Shaping a minibinder against the toxin MqsR

A tyrosine stands out from a loop of the mRNA interferase toxin MqsR, offering its aromatic ring to a binding partner. Here that partner is a minibinder of 76 residues, folded into three helices. Every structure and every change in binding described below is computed rather than measured.

Target sequence: MEKNTPHYDLAVIKADVRRLGSKAFTSTAKNDGQILGLNIEEMLTVIFELQGRMLYKSMTTYADHRVWQDVYHINSFGLEIYIKVTYRPGGGPPIISFKEKSQ

Starting binder sequence: QQLTDAEVNARIRRFVQFAIPIFNRFFEQNQMPEFFELLRRLAIARGFSEDEIEQVQDFFDDLARRMERQRRRRQQ

Predicted starting complex, target first:
């Protein structure tokens, strides 16, 4: 399923990321950010720069059609960046993908 | 006893490389739900944590979306 509106509240996403700091990113997201030449502080800056108009699409995962993921595209630090945010159905911290937009 | 970020990333990368041929077969047959069921079982069998499984699932979810977009472009 897909929609052009966010499933998750961006303000809630930012609040969670502010609370978690570097722990907001998975090991894969940290590695992908480093490949782009960004440190953790710069990656956090990109998250806090997100705006609603930057939402590309919201869609359910293949693994579980009840789980939504919000995809944002943002230009920051001279890069086109893809950010995907997913929350587990039972609660807990967000799962954030962070990589170059080439897809 | 915690793995470092580098060790976790290396485990995920190796597993992804192993699973890519399997992914390709299921994608060609339009069987993505079945692929993700198998992927989870294979990861559990290799001792992956839930956090590691989520990262592997995220990789293949992104890959499937990209390949689906490419397929749609070729049909137009």
């Amino acid at each position: 399923m897909e929609k052009n509106t966010p499933h998750y509240d961006l303000a809630v996403i930012k609040a969670d990321v502010r609370r978690l700091g570097s722990k907001a990113f998975t090991s894969t997201a940290k590695n992908d950010g480093q490949i782009l030449g960004l440190n953790i502080e710069e990656m956090l800056t990109v998250i806090f720069e997100l705006q609603g108009r930057m939402l590309y699409k919201s869609m359910t995962t293949y693994a579980d059609h009840r789980v939504w993921q919000d995809v944002y595209h943002i230009n920051s630090f001279g890069l086109e960046i893809y950010i995907k945010v997913t929350y587990r159905p039972g609660g807990g911290p967000p799962i954030i993908s962070f990589k170059e937009k080439s897809q | 006893q915690q793995l470092t970020d580098a060790e976790v990333n290396a485990r995920i990368r190796r597993f992804v490389q192993f699973a890519i041929p399997i992914f390709n077969r299921f994608f060609e047959q339009n069987q993505m739900p079945e692929f993700f069921e198998l992927l989870r079982r294979l990861a559990i069998a290799r001792g992956f944590s839930e956090d590691e499984i989520e990262q592997v699932q995220d990789f293949f979810d992104d890959l499937a979306r990209r390949m689906e977009r490419q397929r749609r472009r070729r049909q137009q």

The tyrosine is target Y62, and binder residues M32, F36, A64 and R65 gather around it. Along the binder's third helix, acidic side chains meet target K84, R88 and K99, while the first helix lies against target S27, K30 and N31. Each candidate is made from the best design so far, called the incumbent, and is compared with it.

Following R65H, the binder is predicted to hold the target more tightly. The arginine, in the third helix, rests against target M59 and Y62 and hydrogen bonds to the backbone of target T60. Histidine does the same with a shorter, less flexible side chain, which may cost less to hold in place. Elsewhere, binder D61 gains contact with target T61, and binder R72 forms a salt bridge with target E2. The edit is carried forward.

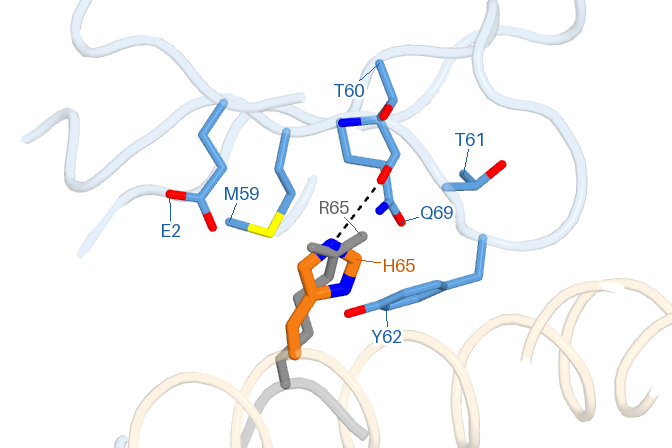
R65H is shown with the old side chain in gray, the new one in orange, and target residues including M59, T60 and Y62 in blue. These views use one predicted model apiece and draw its polar contacts as dashes; some don't hold up in repeat predictions, and the text doesn't count them.

The binder is next altered by Q70D, and its modelled grip stays about as it was. This third-helix glutamine only grazes target Q103, and the aspartate finds no lasting partner. There seems to be little to lose at this edge of the interface. The incumbent stays.

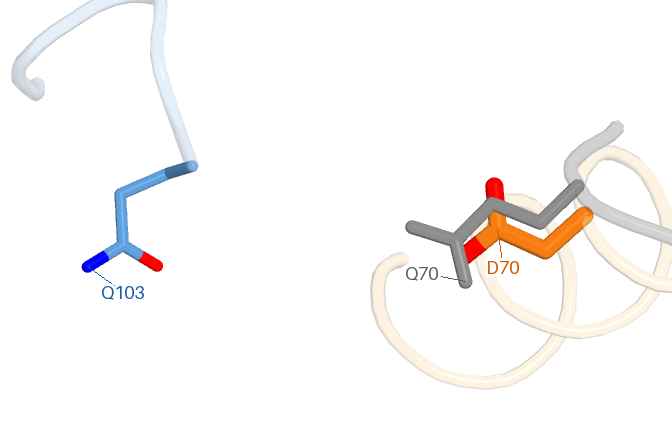
Q70D is shown beside target Q103.

In comparison to the incumbent, the binder carrying N9D shows a loss of predicted affinity. The asparagine, in the first helix, lies against target N31, whereas aspartate touches and hydrogen bonds to both target T28 and N31. These added contacts do not explain the loss. One possibility is that they fail to repay the cost of stripping water from a charged group. Binder N9 is retained.

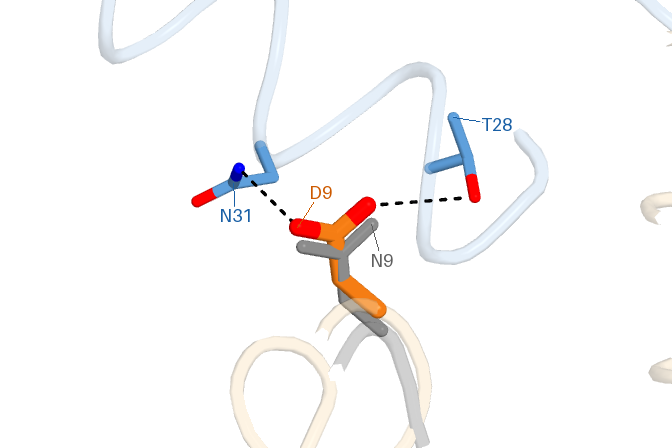
N9D is shown with target T28 and N31.

The R41P candidate is expected to bind more tightly than the incumbent. Neither arginine nor proline at this second-helix position keeps any contact with the target, so the interface offers no explanation. Proline usually bends or breaks a helix and might adjust how the binder's helices sit together, though that is conjecture. R41P joins R65H in the incumbent.

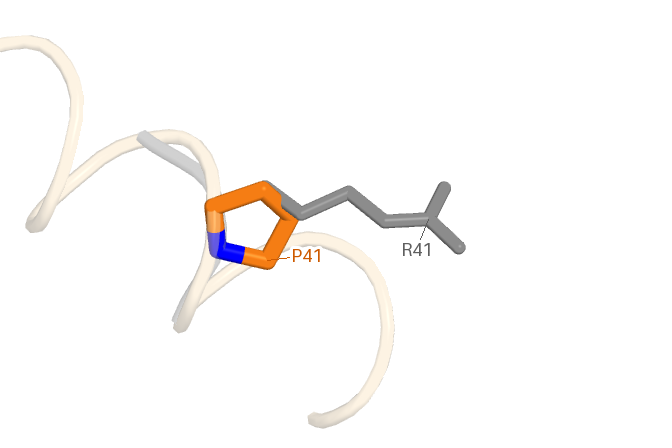
R41P is shown with no target residue near enough to draw.

After R13H and D62F together, predicted binding is greatly reduced. In the incumbent, R13 of the first helix has no regular target partner, but D62 of the third hydrogen bonds to target Y82 and forms salt bridges with target K84 and K99. The candidate cannot be placed reliably on the target, so its contacts are unknown. Phenylalanine supplies neither the charge nor the hydrogen bond, making D62F the likelier cause, although the edits are not separated. Both are dropped.

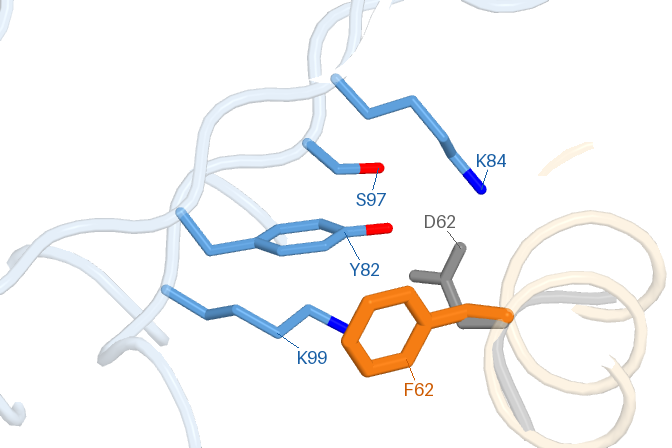
D62F is overlaid on the earlier design's pose, with target Y82, K84, S97 and K99.

With I12F and A64L, the modelled complex appears far less stable than the incumbent's. Binder I12, in the first helix, touches target T28, and binder A64, in the third, sits against target Y62. No dependable arrangement emerges for the candidate. Both edits add bulk where the proteins already meet, so crowding at either position is plausible. Neither is kept.

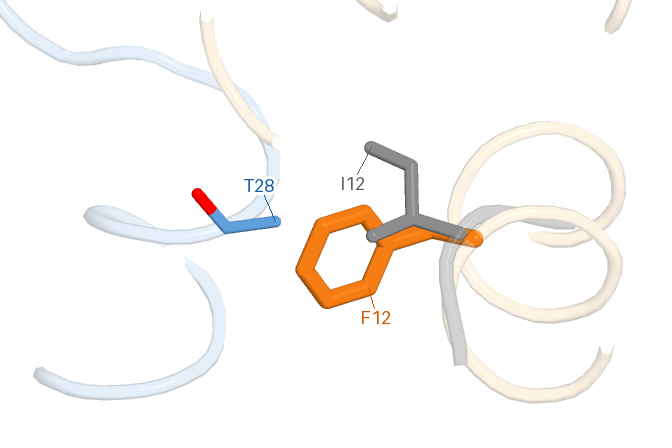
I12F is overlaid on the earlier design's pose, beside target T28.

Following D61T, the binder is predicted to hold the target much less tightly. This third-helix aspartate touches target T61 and hydrogen bonds to target Q69 and the backbone of target Y62. With threonine, the binder's placement becomes uncertain. A neutral, branched side chain probably cannot reproduce the bonds by which the carboxylate secures the tyrosine's loop. The aspartate stays.

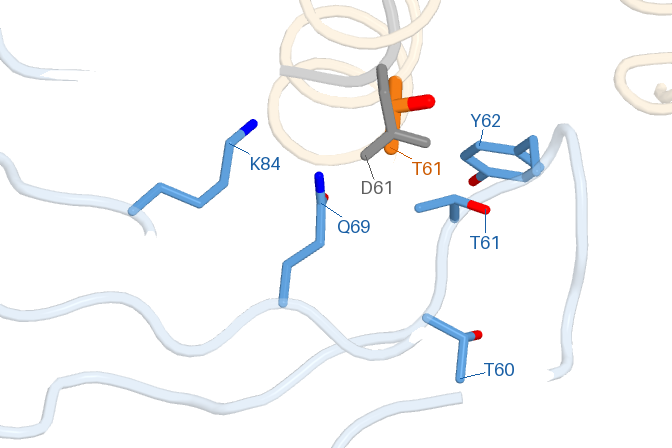
Binder edit D61T is shown with target T60, T61, Y62, Q69 and K84.

The binder is altered by I12V and F59I, and its computed grip tightens. Valine preserves the contact that I12 makes with target T28. In the third helix, F59 has no persistent target contact, while isoleucine just brushes the same threonine. Elsewhere, binder N9 gains a hydrogen bond to target N31, and binder D5 and E54 settle against target K30 and R88, respectively. The smaller side chains may let the helices seat more closely, but neither edit can be credited alone. Both enter the incumbent.

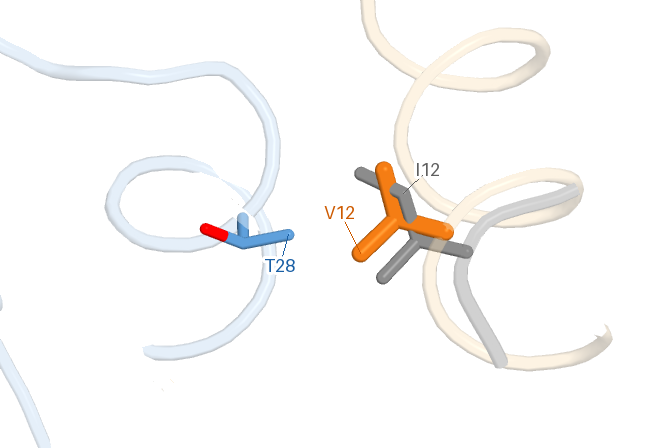
I12V is shown beside target T28.

Compared with the incumbent, the binder carrying R66K shows essentially no change in predicted affinity. Either side chain at this third-helix position hydrogen bonds to target S102. Both are long, positively charged donors, which probably makes them interchangeable here. The incumbent keeps R66.

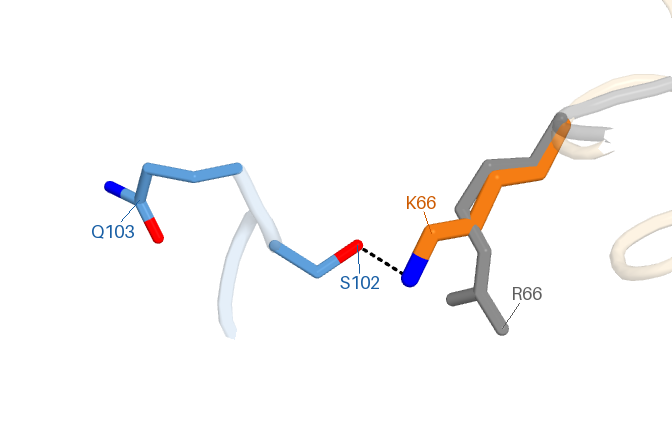
R66K is shown with target S102 and Q103.

The candidate with Q29P and H65R is expected to bind far less tightly than the incumbent. Binder Q29, in the first helix, has no stable target contact, while H65 engages target M59, T60 and Y62. The candidate has no trustworthy binding geometry. Because arginine at position 65 makes those same contacts in the starting design, distortion of the first helix by proline is a reasonable suspicion. However, the pair also undoes an earlier gain, and the effects cannot be separated. Both edits are discarded.

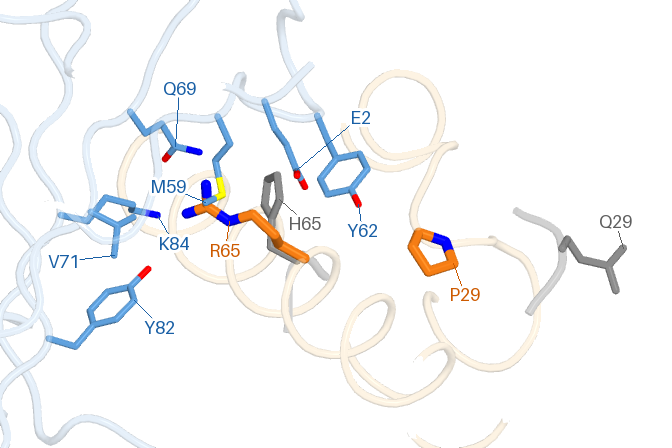
H65R and Q29P are overlaid on the earlier design's pose, with target residues including M59, Y62 and Q69.

After E68N, predicted binding is reduced. Glutamate and asparagine at this third-helix position both make only glancing contact with target Y62. The difference appears nearby, where binder R66 now approaches target K99 and binder R72 approaches target K57. Removing a negative charge from this arginine-rich stretch may leave it more exposed to repulsion from the target's lysines. E68 is retained.

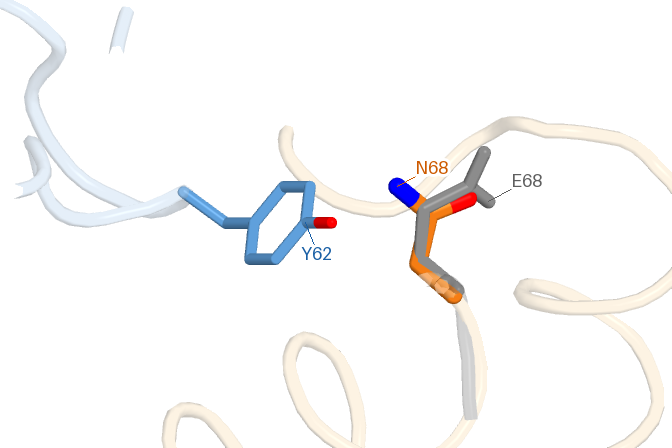
E68N is shown beside target Y62.

Carrying A64W, the computed complex appears much less stable than the incumbent's. Tryptophan still lies against target Y62, and binder P33 now touches that ring too. Yet binder H65 loses its hydrogen bond to the backbone of target T60, and binder E54 and D62 lose their close packing with target R88 and Y82. The large side chain seems to wedge the third helix away from the surface. Alanine stays.

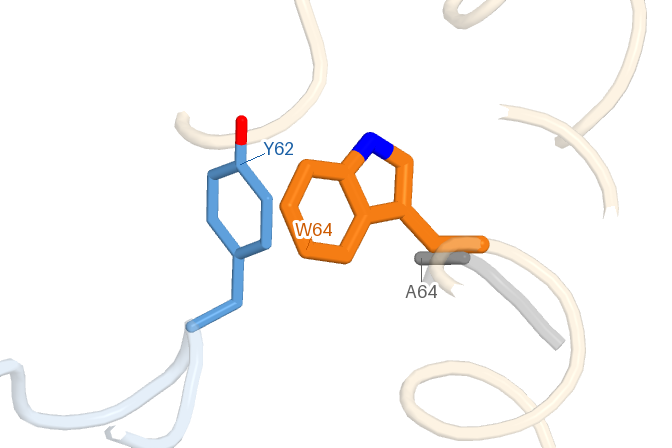
A64W is shown beside target Y62.

Following V12L and A64L, the binder is predicted to attach far more weakly. The incumbent's valine meets target T28 and its alanine meets target Y62, but the leucines' contacts cannot be assigned because the complex is too uncertain. Either edit could contribute. Still, every candidate that enlarges position 64 has fared badly, including the isolated tryptophan edit, which suggests little room beside the tyrosine. Neither leucine is adopted.

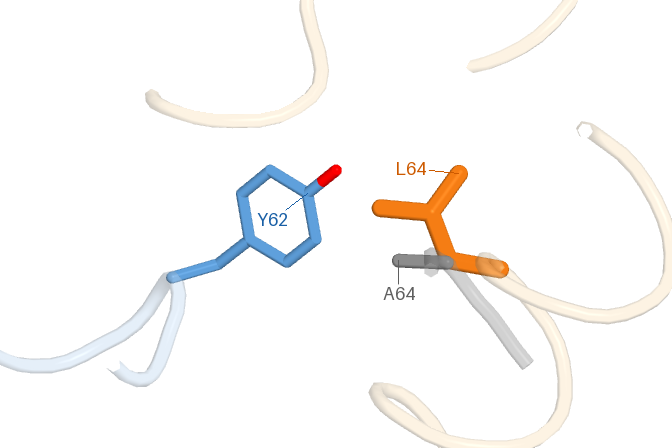
A64L is shown beside target Y62.

The binder is altered by V8A and R13L, both in the first helix, and its modelled grip loosens greatly. V8 rests on target S27, which alanine scarcely reaches. In the present incumbent, R13 lies against target T28 and forms a salt bridge with target D32, and leucine does neither. Binder N9 gains a hydrogen bond to target T28, but binder V12 and Q55 lose packing there, and Q55 loses its bond to the backbone of target S27. Together the edits appear to unsettle the whole patch, and both are dropped.

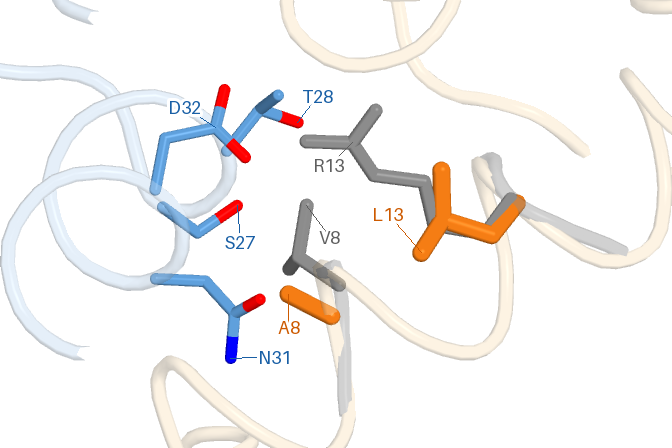
R13L and V8A are shown with target S27, T28, N31 and D32.

In comparison to the incumbent, the binder carrying Q55H shows a large loss of predicted affinity. This third-helix glutamine nestles against target T26 and T28, hydrogen bonding to the backbone of target S27 and T28 and to the T28 side chain. Histidine retains only packing against T28, and binder D5 also loses its hydrogen bond to target S27 and its hold on target K30. A rigid ring probably cannot position a donor and an acceptor as the flexible amide does. Q55 stays.

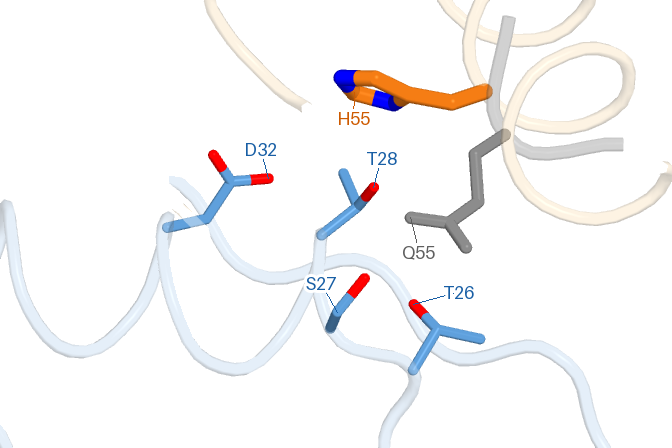
Q55H is shown with target T26, S27, T28 and D32.

Taken alone, V8I is expected to leave binding about as tight as the incumbent's. Isoleucine rests on target S27 just as valine does, so this first-helix position apparently accepts an extra carbon without profiting from it. The incumbent is unchanged.

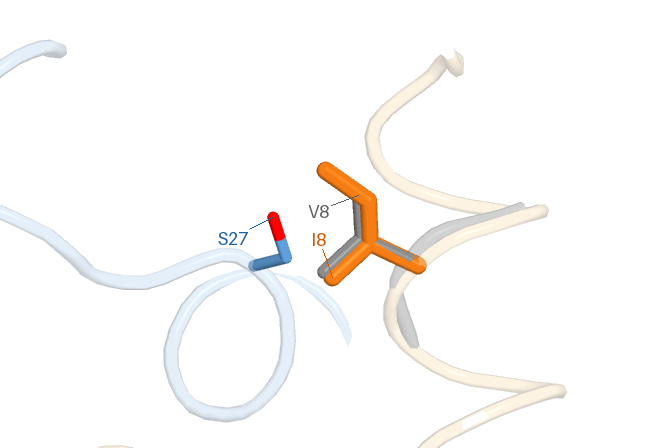
V8I is shown beside target S27.

After A43T and R66K, predicted binding is about the same. Position 43, in the second helix, makes no sustained target contact with either side chain, and lysine again preserves the hydrogen bond to target S102. Binder R69 gains packing and a hydrogen bond with target Y56, without evident net benefit. Neither edit is carried forward.

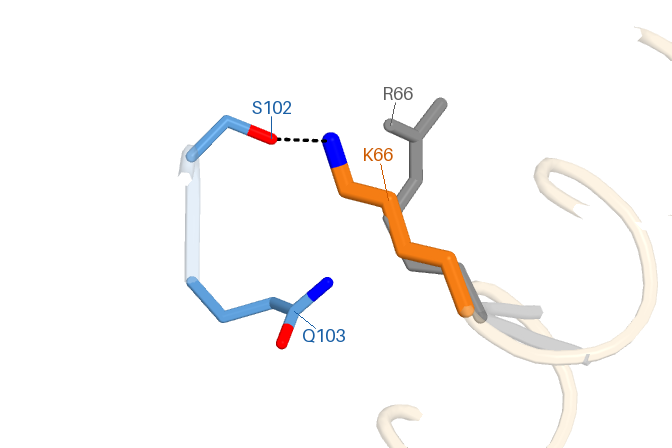
R66K is shown near target S102 and Q103.

With D5Y and D58Q, the modelled complex appears far less stable than the incumbent's. In the first helix, tyrosine leans on target K30 and N31 but gives up the aspartate's salt bridge to K30 and hydrogen bond to target S27. In the third, glutamine keeps the hydrogen bond to target S97 but forfeits the salt bridge with target K84. Binder Q55 gains packing against target S27, yet binder N9 loses its bond to target N31, binder D62 loses packing with target Y82, and binder R66 nears the like charge of target K99. Removing acids that face lysines plausibly explains the loss, though each edit's share is unknown. Both are discarded.

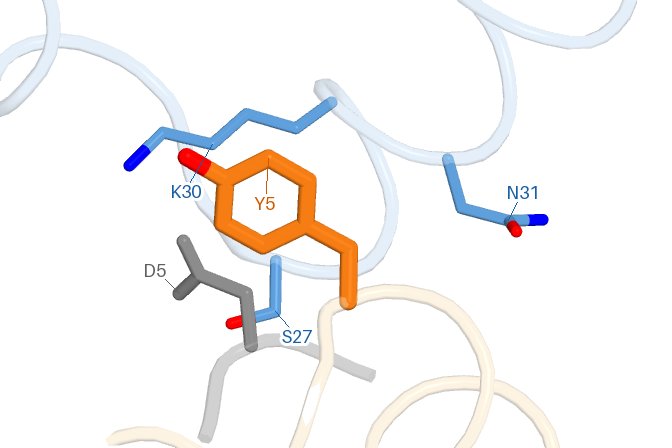
D5Y is shown with target S27, K30 and N31.

The best design overall carries I12V, R41P, F59I and R65H, and is predicted to bind far better than the starting design.

Final binder sequence: QQLTDAEVNARVRRFVQFAIPIFNRFFEQNQMPEFFELLRPLAIARGFSEDEIEQVQDIFDDLAHRMERQRRRRQQ

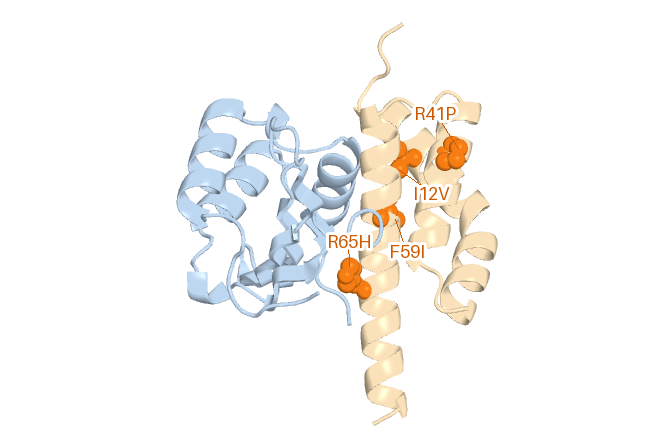
The whole final complex is shown with the target in pale blue, the binder in pale orange, and the side chains that differ from the start as orange spheres.

The predictions favor a binder that answers the positive charges of MqsR with acids: D5 for target K30, E54 for target R88, D58 for target K84, and D62 for target K84 and K99. Around target Y62, they favor the binder's hydrophobic M32 and F36, a hydrogen-bonding aspartate at 61, a small alanine at 64, and histidine over arginine at 65. Around target S27 and T28, they favor glutamine at binder position 55, neutral asparagine at 9, valine or isoleucine at 8, and an arginine at 13 that can reach target D32. V12 and I59 are favored as a pair, and P41 for reasons the contacts do not reveal.

The predictions discourage adding bulk beside the tyrosine, disturbing the hydrogen bonds that binder Q55 and D61 make to the target backbone, and removing negative charge near the target's lysines, even at the peripheral binder E68. The case for binder positions 5, 13, 58 and 62 rests on paired edits, and that for 32, 36 and 54 on modelled contacts alone, so the clearest predicted requirements are Q55, D61 and a small side chain at 64.